Side-chain swaps in a minibinder against NiaR

The target was the putative transcription repressor NiaR from Bacillota, or possibly one domain of it.

Target sequence: MNSAKRRCEIMEYLKKQNTPITGSELAEKMGVSRQVIVTDIALLRAKGEEILATPQGYVLVSSIAEMDYKATIVCKHTKDQIREELSTILELGGKIIDVTVEHPLYGELKGMLMINSFKDLEEFITRMEKTNAKPLSALTEGVHLHTIKAPQEDILKEIKHALTVQGFLIKE

Starting minibinder: PNFSRRERILFRMLDEALDRGDDGMVDEVPTELVRLFPEDEDEIVAEINRAYRRAERRARARQ

This is the structural model for those sequences.
């Protein structure tokens, strides 16, 4: 398989995925070394393909945007309640893309979370505890926004209801 | 290969990123090389492959 055809096949494979794929997995799939995948990705990105390189692997921006229904929710809670909030979203079948705070002086401050599983949640909580990091929402007395996604619109509605019952969701 | 000074700096950054396991830089430096120097694409790809082989040899030597 020549390199141009391989790069087309990489794009076709990434278009079918809804989660990041590691360079090692791509290398196995394409029958090449990992370094060949790194150069292929670099060439694709340099030519304008919107491929995200994340700690979990490669994913297309379009694959994230097209897979699920999205909602922005406004929440308020303490740092100690972060696990309960995010666990509720995951338990109901949702995923957490980011966190945003709207600061009156600094504007929107945004952090990418990409919490797609309970494993991702535990890693996030562990990092926060080990670094004694304050969440972005501490800047706004616990008020923050999340972009969440789910495979069905009804799941988003269930998530909003559950967070309302828990007292975490601020008026829609 | 007669790489420019700017290309040589970026290749040095790649070698260092490979040795320290900086996966972000390992992805970004090759992208930047191809973007900035598209006329050298084939030579850049060949040199990236050599950088990986050098890094593998260095890693084995440390075992």
């Amino acid at each position: 398989m020549n390199s141009a055809k391989r790069r087309c096949e990489i794009m076709e494979y990434l278009k079918k995925q809804n989660t990041p794929i590691t360079g090692s997995e791509l290398a196995e799939k394409m029958g090449v070394s990992r370094q060949v995948i790194v150069t292929d990705i670099a060439l694709l990105r340099a030519k304008g393909e919107e491929i995200l390189a994340t700690p979990q692997g490669y994913v297309l921006v379009s694959s994230i945007a097209e897979m699920d229904y999205k909602a922005t929710i406004v929440c308020k809670h303490t740092k100690d309640q972060i696990r309960e909030e995010l666990s509720t979203i995951l338990e109901l079948g949702g995923k957490i893309i980011d966190v945003t705070v709207e600061h009156p002086l600094y504007g929107e401050l945004k952090g990418m979370l990409m919490i797609n599983s309970f494993k991702d949640l535990e890693e996030f909580i562990t990092r926060m505890e080990k670094t004694n990091a304050k969440p972005l929402s501490a800047l706004t007395e616990g008020v923050h926004l999340h972009t969440i996604k789910a495979p069905q619109e009804d799941i988003l509605k269930e998530i909003k209801h559950a967070l309302t019952v828990q007292g975490f969701l601020i008026k829609e | 290969p007669n790489f420019s000074r700017r290309e040589r700096i970026l290749f040095r950054m790649l070698d260092e990123a490979l040795d320290r396991g900086d996966d972000g830089m390992v992805d970004e430096v090759p992208t930047e090389l191809v973007r900035l120097f598209p006329e050298d694409e084939d030579e850049i790809v060949a040199e990236i492959n050599r950088a990986y082989r050098r890094a593998e040899r260095r890693a084995r030597a440390r075992q």

All structures and binding outcomes here were computed, and none was checked by experiment.

The first trial put tryptophan in place of Tyr52, in the binder's third helix. The starting design had no reliable docked position, so the tyrosine had no contacts to assign. Predicted affinity rose, and this variant became the reference, the design to beat. Trp52 lay against Gln35 and Val38 of a target helix, where its larger ring probably covered more surface than tyrosine could.

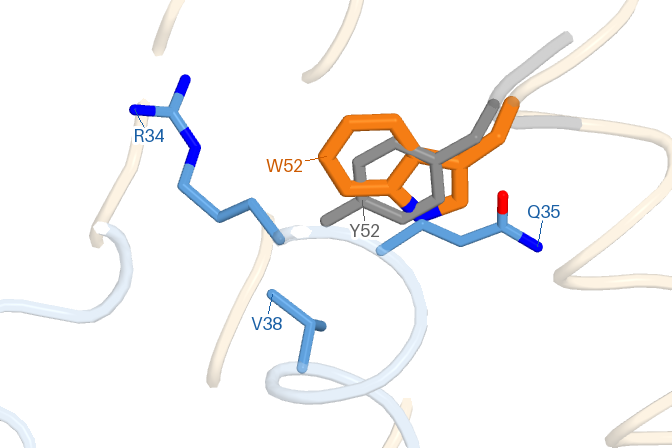
Tryptophan (orange) in place of Tyr52 (gray), with target residues Arg34, Gln35 and Val38 in blue. Here and below, any dashes link polar atoms that lie close in one sampled model; the discussion ignores those that don't recur across predictions.

The second trial tested lysine in place of Pro30, a second-helix residue that just grazed the target's Val38 and Ala42. Predicted affinity fell sharply, and the binder no longer docked convincingly. A long, charged side chain was probably a poor match for that small nonpolar patch.

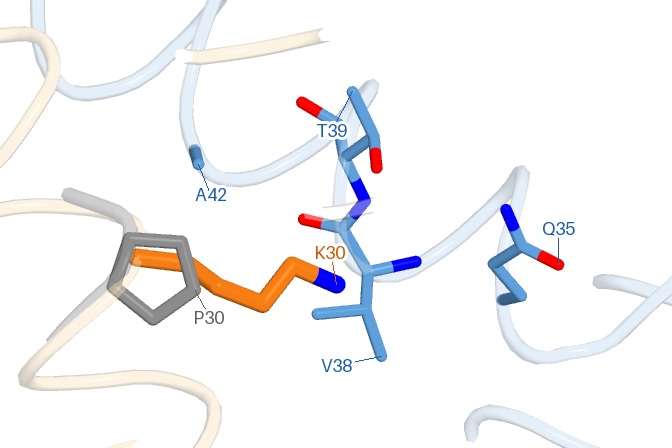
Lysine in place of Pro30, with the target's Gln35, Val38, Thr39 and Ala42.

The third trial combined asparagine in place of Asp27 with threonine in place of Glu41. In the second helix, Asp27 had rested on the target's strand residues Ala53 and Tyr58 and hydrogen-bonded to the tyrosine; in the third, Glu41 had touched target Leu43. The variant was expected to be a weaker binder. Its placement was uncertain, and since both swaps removed a negative charge at the interface, either could have been responsible.

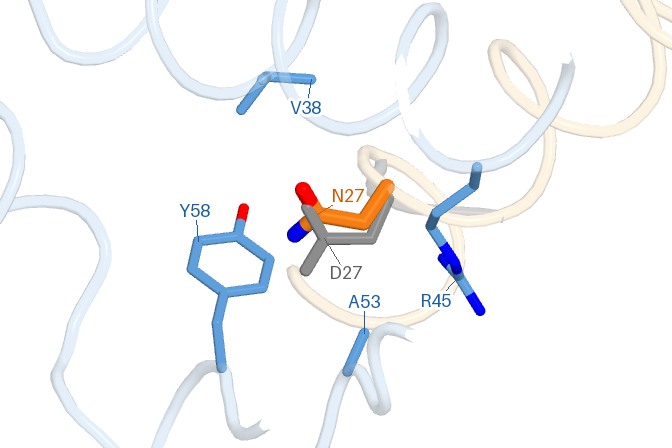
Asparagine in place of Asp27, with the target's Val38, Arg45, Ala53 and Tyr58.

Next came lysine in place of Glu28, a second-helix residue that formed a salt bridge with the target's Arg45. A much weaker binder was predicted. No dependable complex emerged, plausibly because the swap removed the bridge and set one positive charge against another.

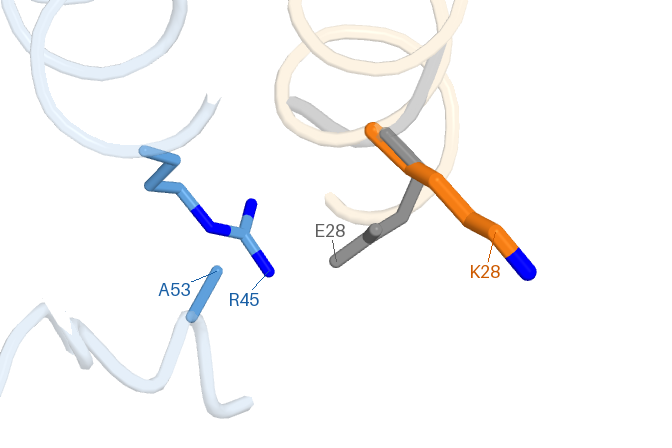
Lysine in place of Glu28, with the target's Arg45 and Ala53.

The fifth trial paired arginine in place of Thr31 with asparagine in place of Ile48. The threonine, in the second helix, had sat against target Ala42 and Arg45, while the third-helix isoleucine only brushed target Thr39. Predicted affinity dropped steeply, and the binder could not be placed with confidence. Crowding and repulsion near Arg45 were possible causes, as was the loss of a hydrophobic side chain at 48, but the two effects could not be separated.

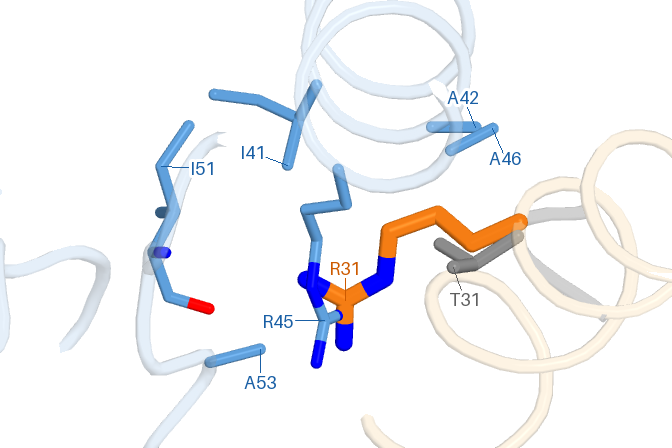
Arginine in place of Thr31, with target residues including Ala42, Arg45 and Ala46.

The sixth trial put phenylalanine in place of Pro1, at the binder's amino terminus, which had no lasting contact with the target. Predicted affinity was about the same, so the reference stood. The phenylalanine found no steady partner either, and apparently lay too far away to matter.

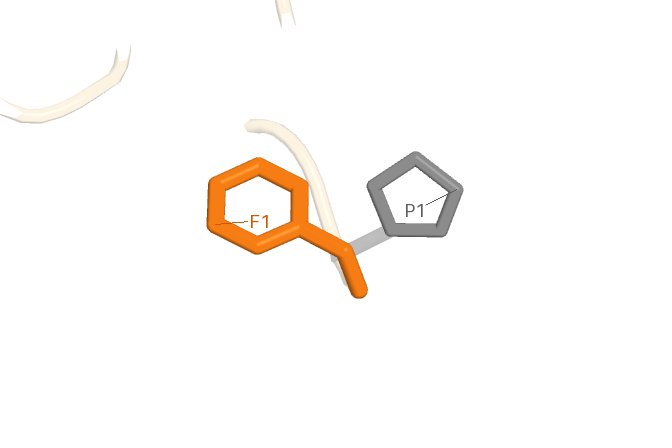
Phenylalanine in place of Pro1, with no target residue near enough to show.

The seventh trial used phenylalanine in place of Arg35 in the binder's second helix. This arginine had leaned on target Ala46 and hydrogen-bonded to the backbone of target Arg45, despite lying near that residue's positive charge. The design was expected to bind far more weakly, and it lacked a credible docking arrangement. Phenylalanine's side chain cannot donate a hydrogen bond, so the backbone contact may have been worth more than relief from the repulsion.

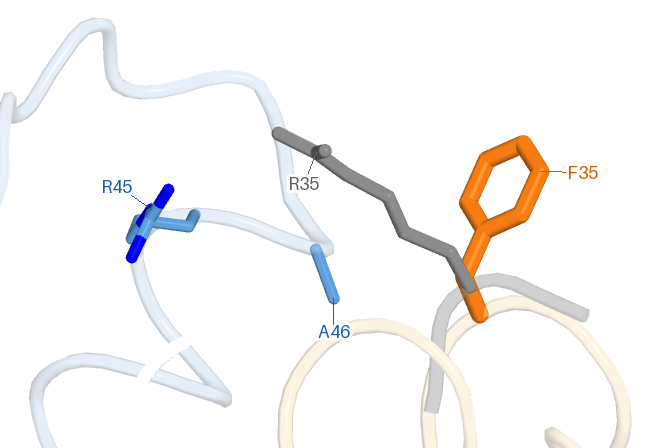
Phenylalanine in place of the binder's Arg35, with the target's Arg45 and Ala46.

The eighth trial brought arginine in place of Ile9, in the first helix, and isoleucine in place of Val29, in the second. Neither original residue had touched the target consistently. This was expected to be a stronger binder, and both swaps joined Trp52 in the new reference. Arg9 reached Leu105 in a target loop, whereas Ile29 stayed out of steady contact. Arginine's length may have extended the interface, but isoleucine could also have helped the binder's own fold, so the credit remained undivided.

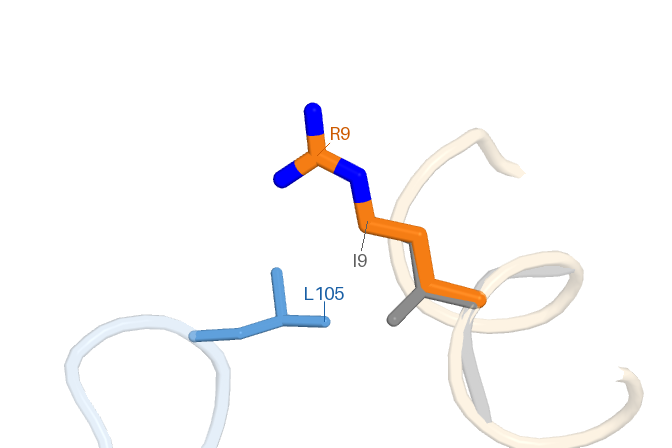
Arginine in place of Ile9, with the target's Leu105.

The ninth trial put arginine in place of Glu28, the salt-bridge partner of target Arg45, and tyrosine in place of Trp52, which covered target Gln35 and Val38. Predicted affinity fell a long way, with no trustworthy complex to inspect. Earlier trials had disfavored both a positive charge at 28 and tyrosine at 52, so both swaps may have contributed.

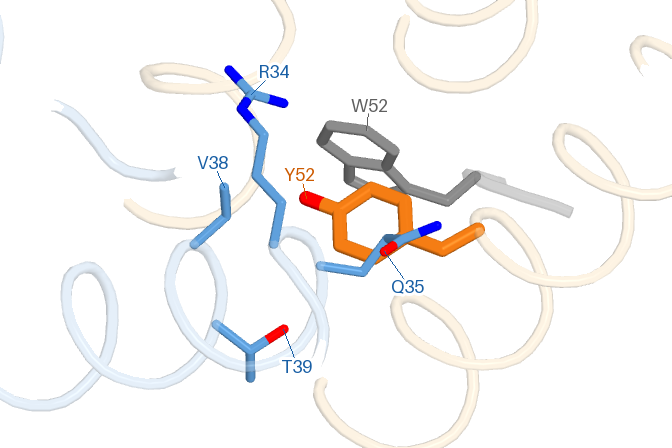
Tyrosine in place of Trp52, with the target's Arg34, Gln35, Val38 and Thr39.

The tenth trial tested glutamate in place of Asp27, lengthening the acid that contacted target Ala53 and Tyr58. The result was expected to be a much weaker binder. Glu27 kept those contacts, hydrogen bond included, and even added a salt bridge to target Arg34. Elsewhere, however, the binder's Leu10 and Val26 left target Tyr106 and Val38 respectively, and its Thr31 lost a hydrogen bond to target Arg45. The extra methylene may have shifted the binder, costing more than the new bridge supplied.

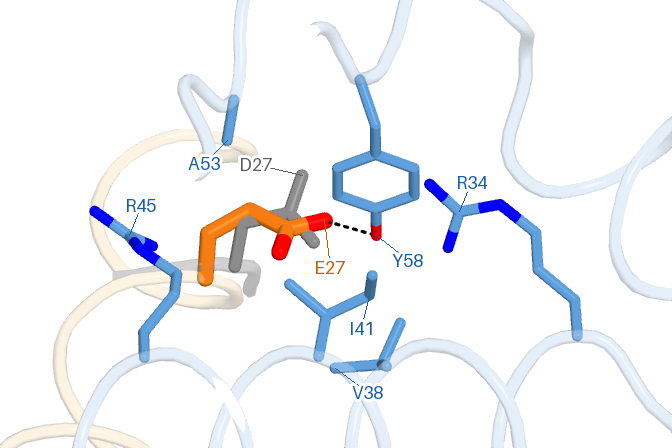
Glutamate in place of Asp27, with target residues including Arg34, Ala53 and Tyr58.

The eleventh trial put threonine in place of Asp22, a binder loop residue resting on target Ala133. Predicted affinity held roughly level, and the swap was not kept. Thr22 had no regular target contact. The binder's Pro30, Val34 and Ile48 settled onto target Val38, Ala42 and Thr39 respectively, while its Leu10 and Val26 lost their packing and its Arg35 drew away from the charge of target Arg45. These shifts may have balanced out.

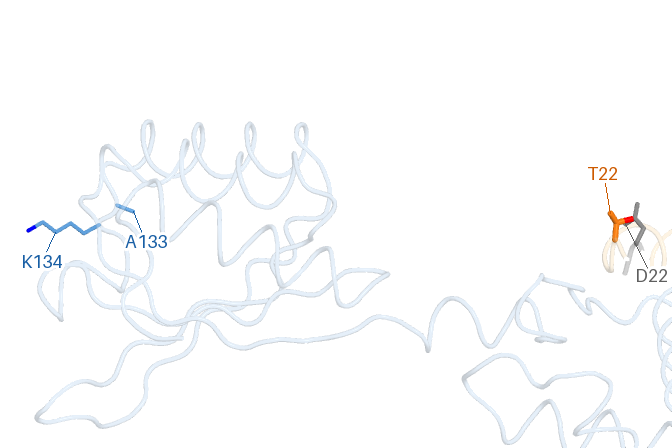
Threonine in place of Asp22, with the target's Ala133 and Lys134.

In the twelfth trial, aspartate in place of Trp52 replaced the ring lying over target Gln35 and Val38. Predicted affinity plunged, and the docking became unreliable. A short, charged side chain presumably could not cover that surface, consistent with tryptophan's earlier advantage over tyrosine.

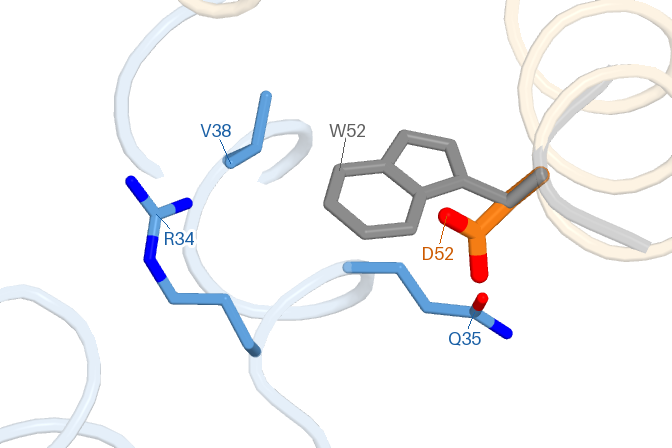
Aspartate in place of Trp52, with the target's Arg34, Gln35 and Val38.

The thirteenth trial used alanine in place of Glu28, the acid paired with target Arg45. A far weaker binder was expected, with no well-defined position on the target. Because alanine is neutral, repulsion alone could not explain the results at this position. Loss of the salt bridge, common to the lysine, arginine and alanine variants, was the likelier cause.

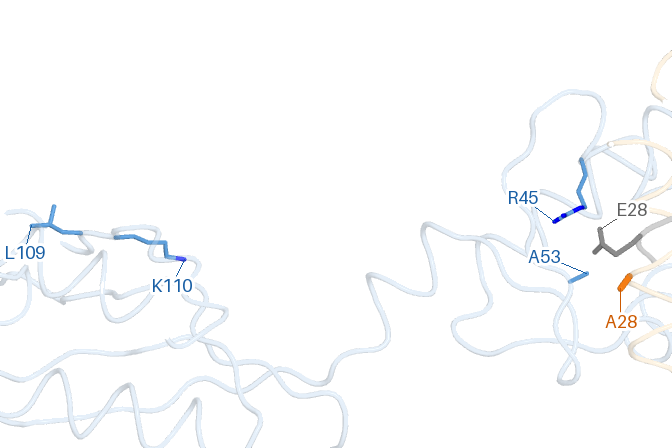
Alanine in place of Glu28, with the target's Arg45, Ala53, Leu109 and Lys110.

The fourteenth trial put histidine in place of Asn49, a third-helix residue in only glancing contact with target Thr39. Predicted affinity rose greatly, and the variant became the reference. His49 nestled against the target's Gln35, Val36 and Thr39, hydrogen-bonding to Thr39 and to the backbone of Gln35. The binder's Arg9, Pro30 and Val34 also gained packing on target Tyr106, Val38 and Ala42 respectively, although its Val26 left Val38. The imidazole probably suited this partly polar patch by offering both a flat surface and hydrogen-bonding nitrogens.

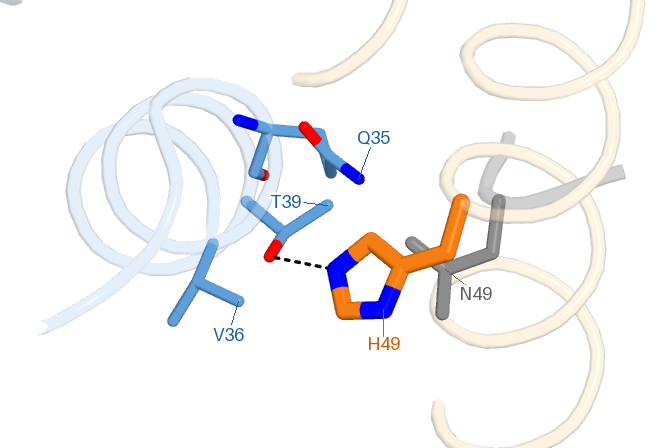
Histidine in place of Asn49, with the target's Gln35, Val36 and Thr39.

The fifteenth trial tested methionine in place of Glu41, which lay against target Leu43. Predicted affinity fell. Met41 still touched the leucine, but the binder's Arg9 lost its packing on target Tyr106. A more hydrophobic partner for Leu43 brought no evident benefit, and the local contacts did not explain the decline.

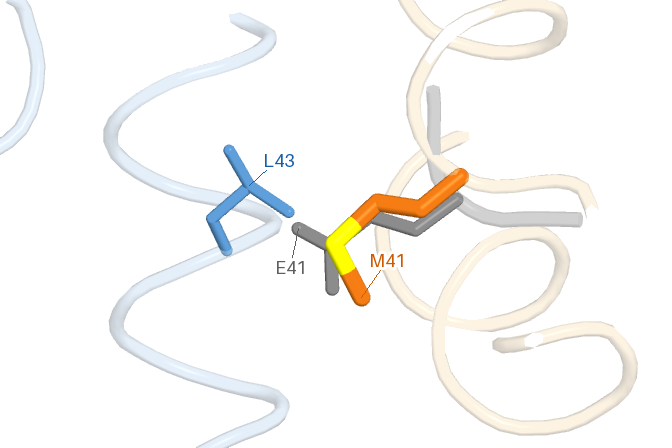
Methionine in place of Glu41, with the target's Leu43.

The sixteenth trial returned to phenylalanine in place of Pro1, which still had no steady target contact. Predicted affinity was essentially unchanged, and the reference was retained. The ring again stayed clear of the target, suggesting that the terminus mattered little, although the binder's Thr31 lost its packing on target Arg45.

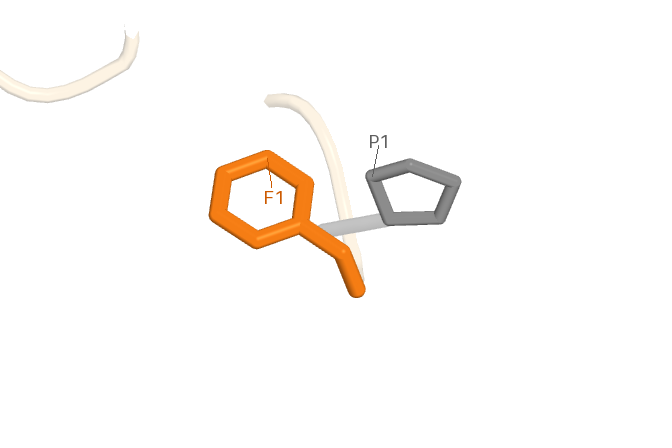
Phenylalanine in place of Pro1, with no target residue within drawing range.

The best design overall came from the fourteenth trial and carried Arg9, Ile29, His49 and Trp52. It had a confidently modelled interface and was expected to be a far stronger binder than the starting design.

Final minibinder: PNFSRRERRLFRMLDEALDRGDDGMVDEIPTELVRLFPEDEDEIVAEIHRAWRRAERRARARQ

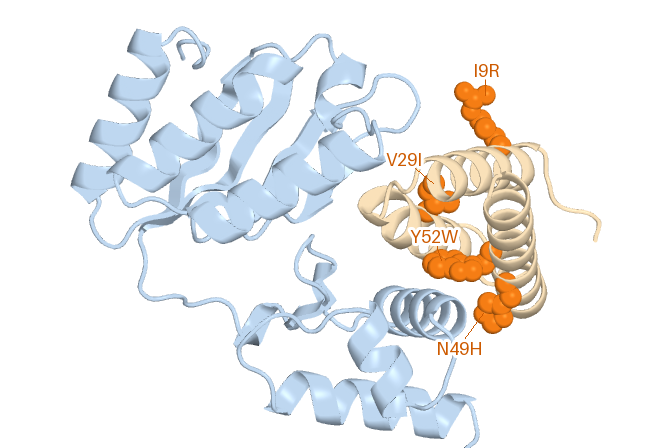
The final complex, with the target in pale blue, the binder in pale orange and the changed side chains as orange spheres.

The predictions favored a binder whose second and third helices covered the target's helical surface from Arg34 to Ala46. They called for a large aromatic at binder position 52, with tryptophan over target Arg34, Gln35 and Val38, and a hydrogen-bonding ring at 49, with histidine against target Gln35, Val36 and Thr39. Around target Arg45, they favored glutamate at 28 for the salt bridge and arginine at 35 for the backbone hydrogen bond. Position 27 was best served by a short acid facing target Tyr58, position 30 by compact proline near target Val38, and position 41 by glutamate beside target Leu43.

Support was less direct for threonine at 31, isoleucine at 29 and 48, and arginine at 9, which ultimately hydrogen-bonded to target Tyr106, since these were only changed in pairs. The binder's Met13, Asp23, Met25, Val34 and Val45 also contacted the target but were never varied.

The predictions argued against removing or reversing the charge at 28, lengthening the acid at 27, or shrinking the side chain at 52. They also disfavored lysine at 30, phenylalanine at 35 and methionine at 41, while the swaps tried at 1 and 22 made little difference.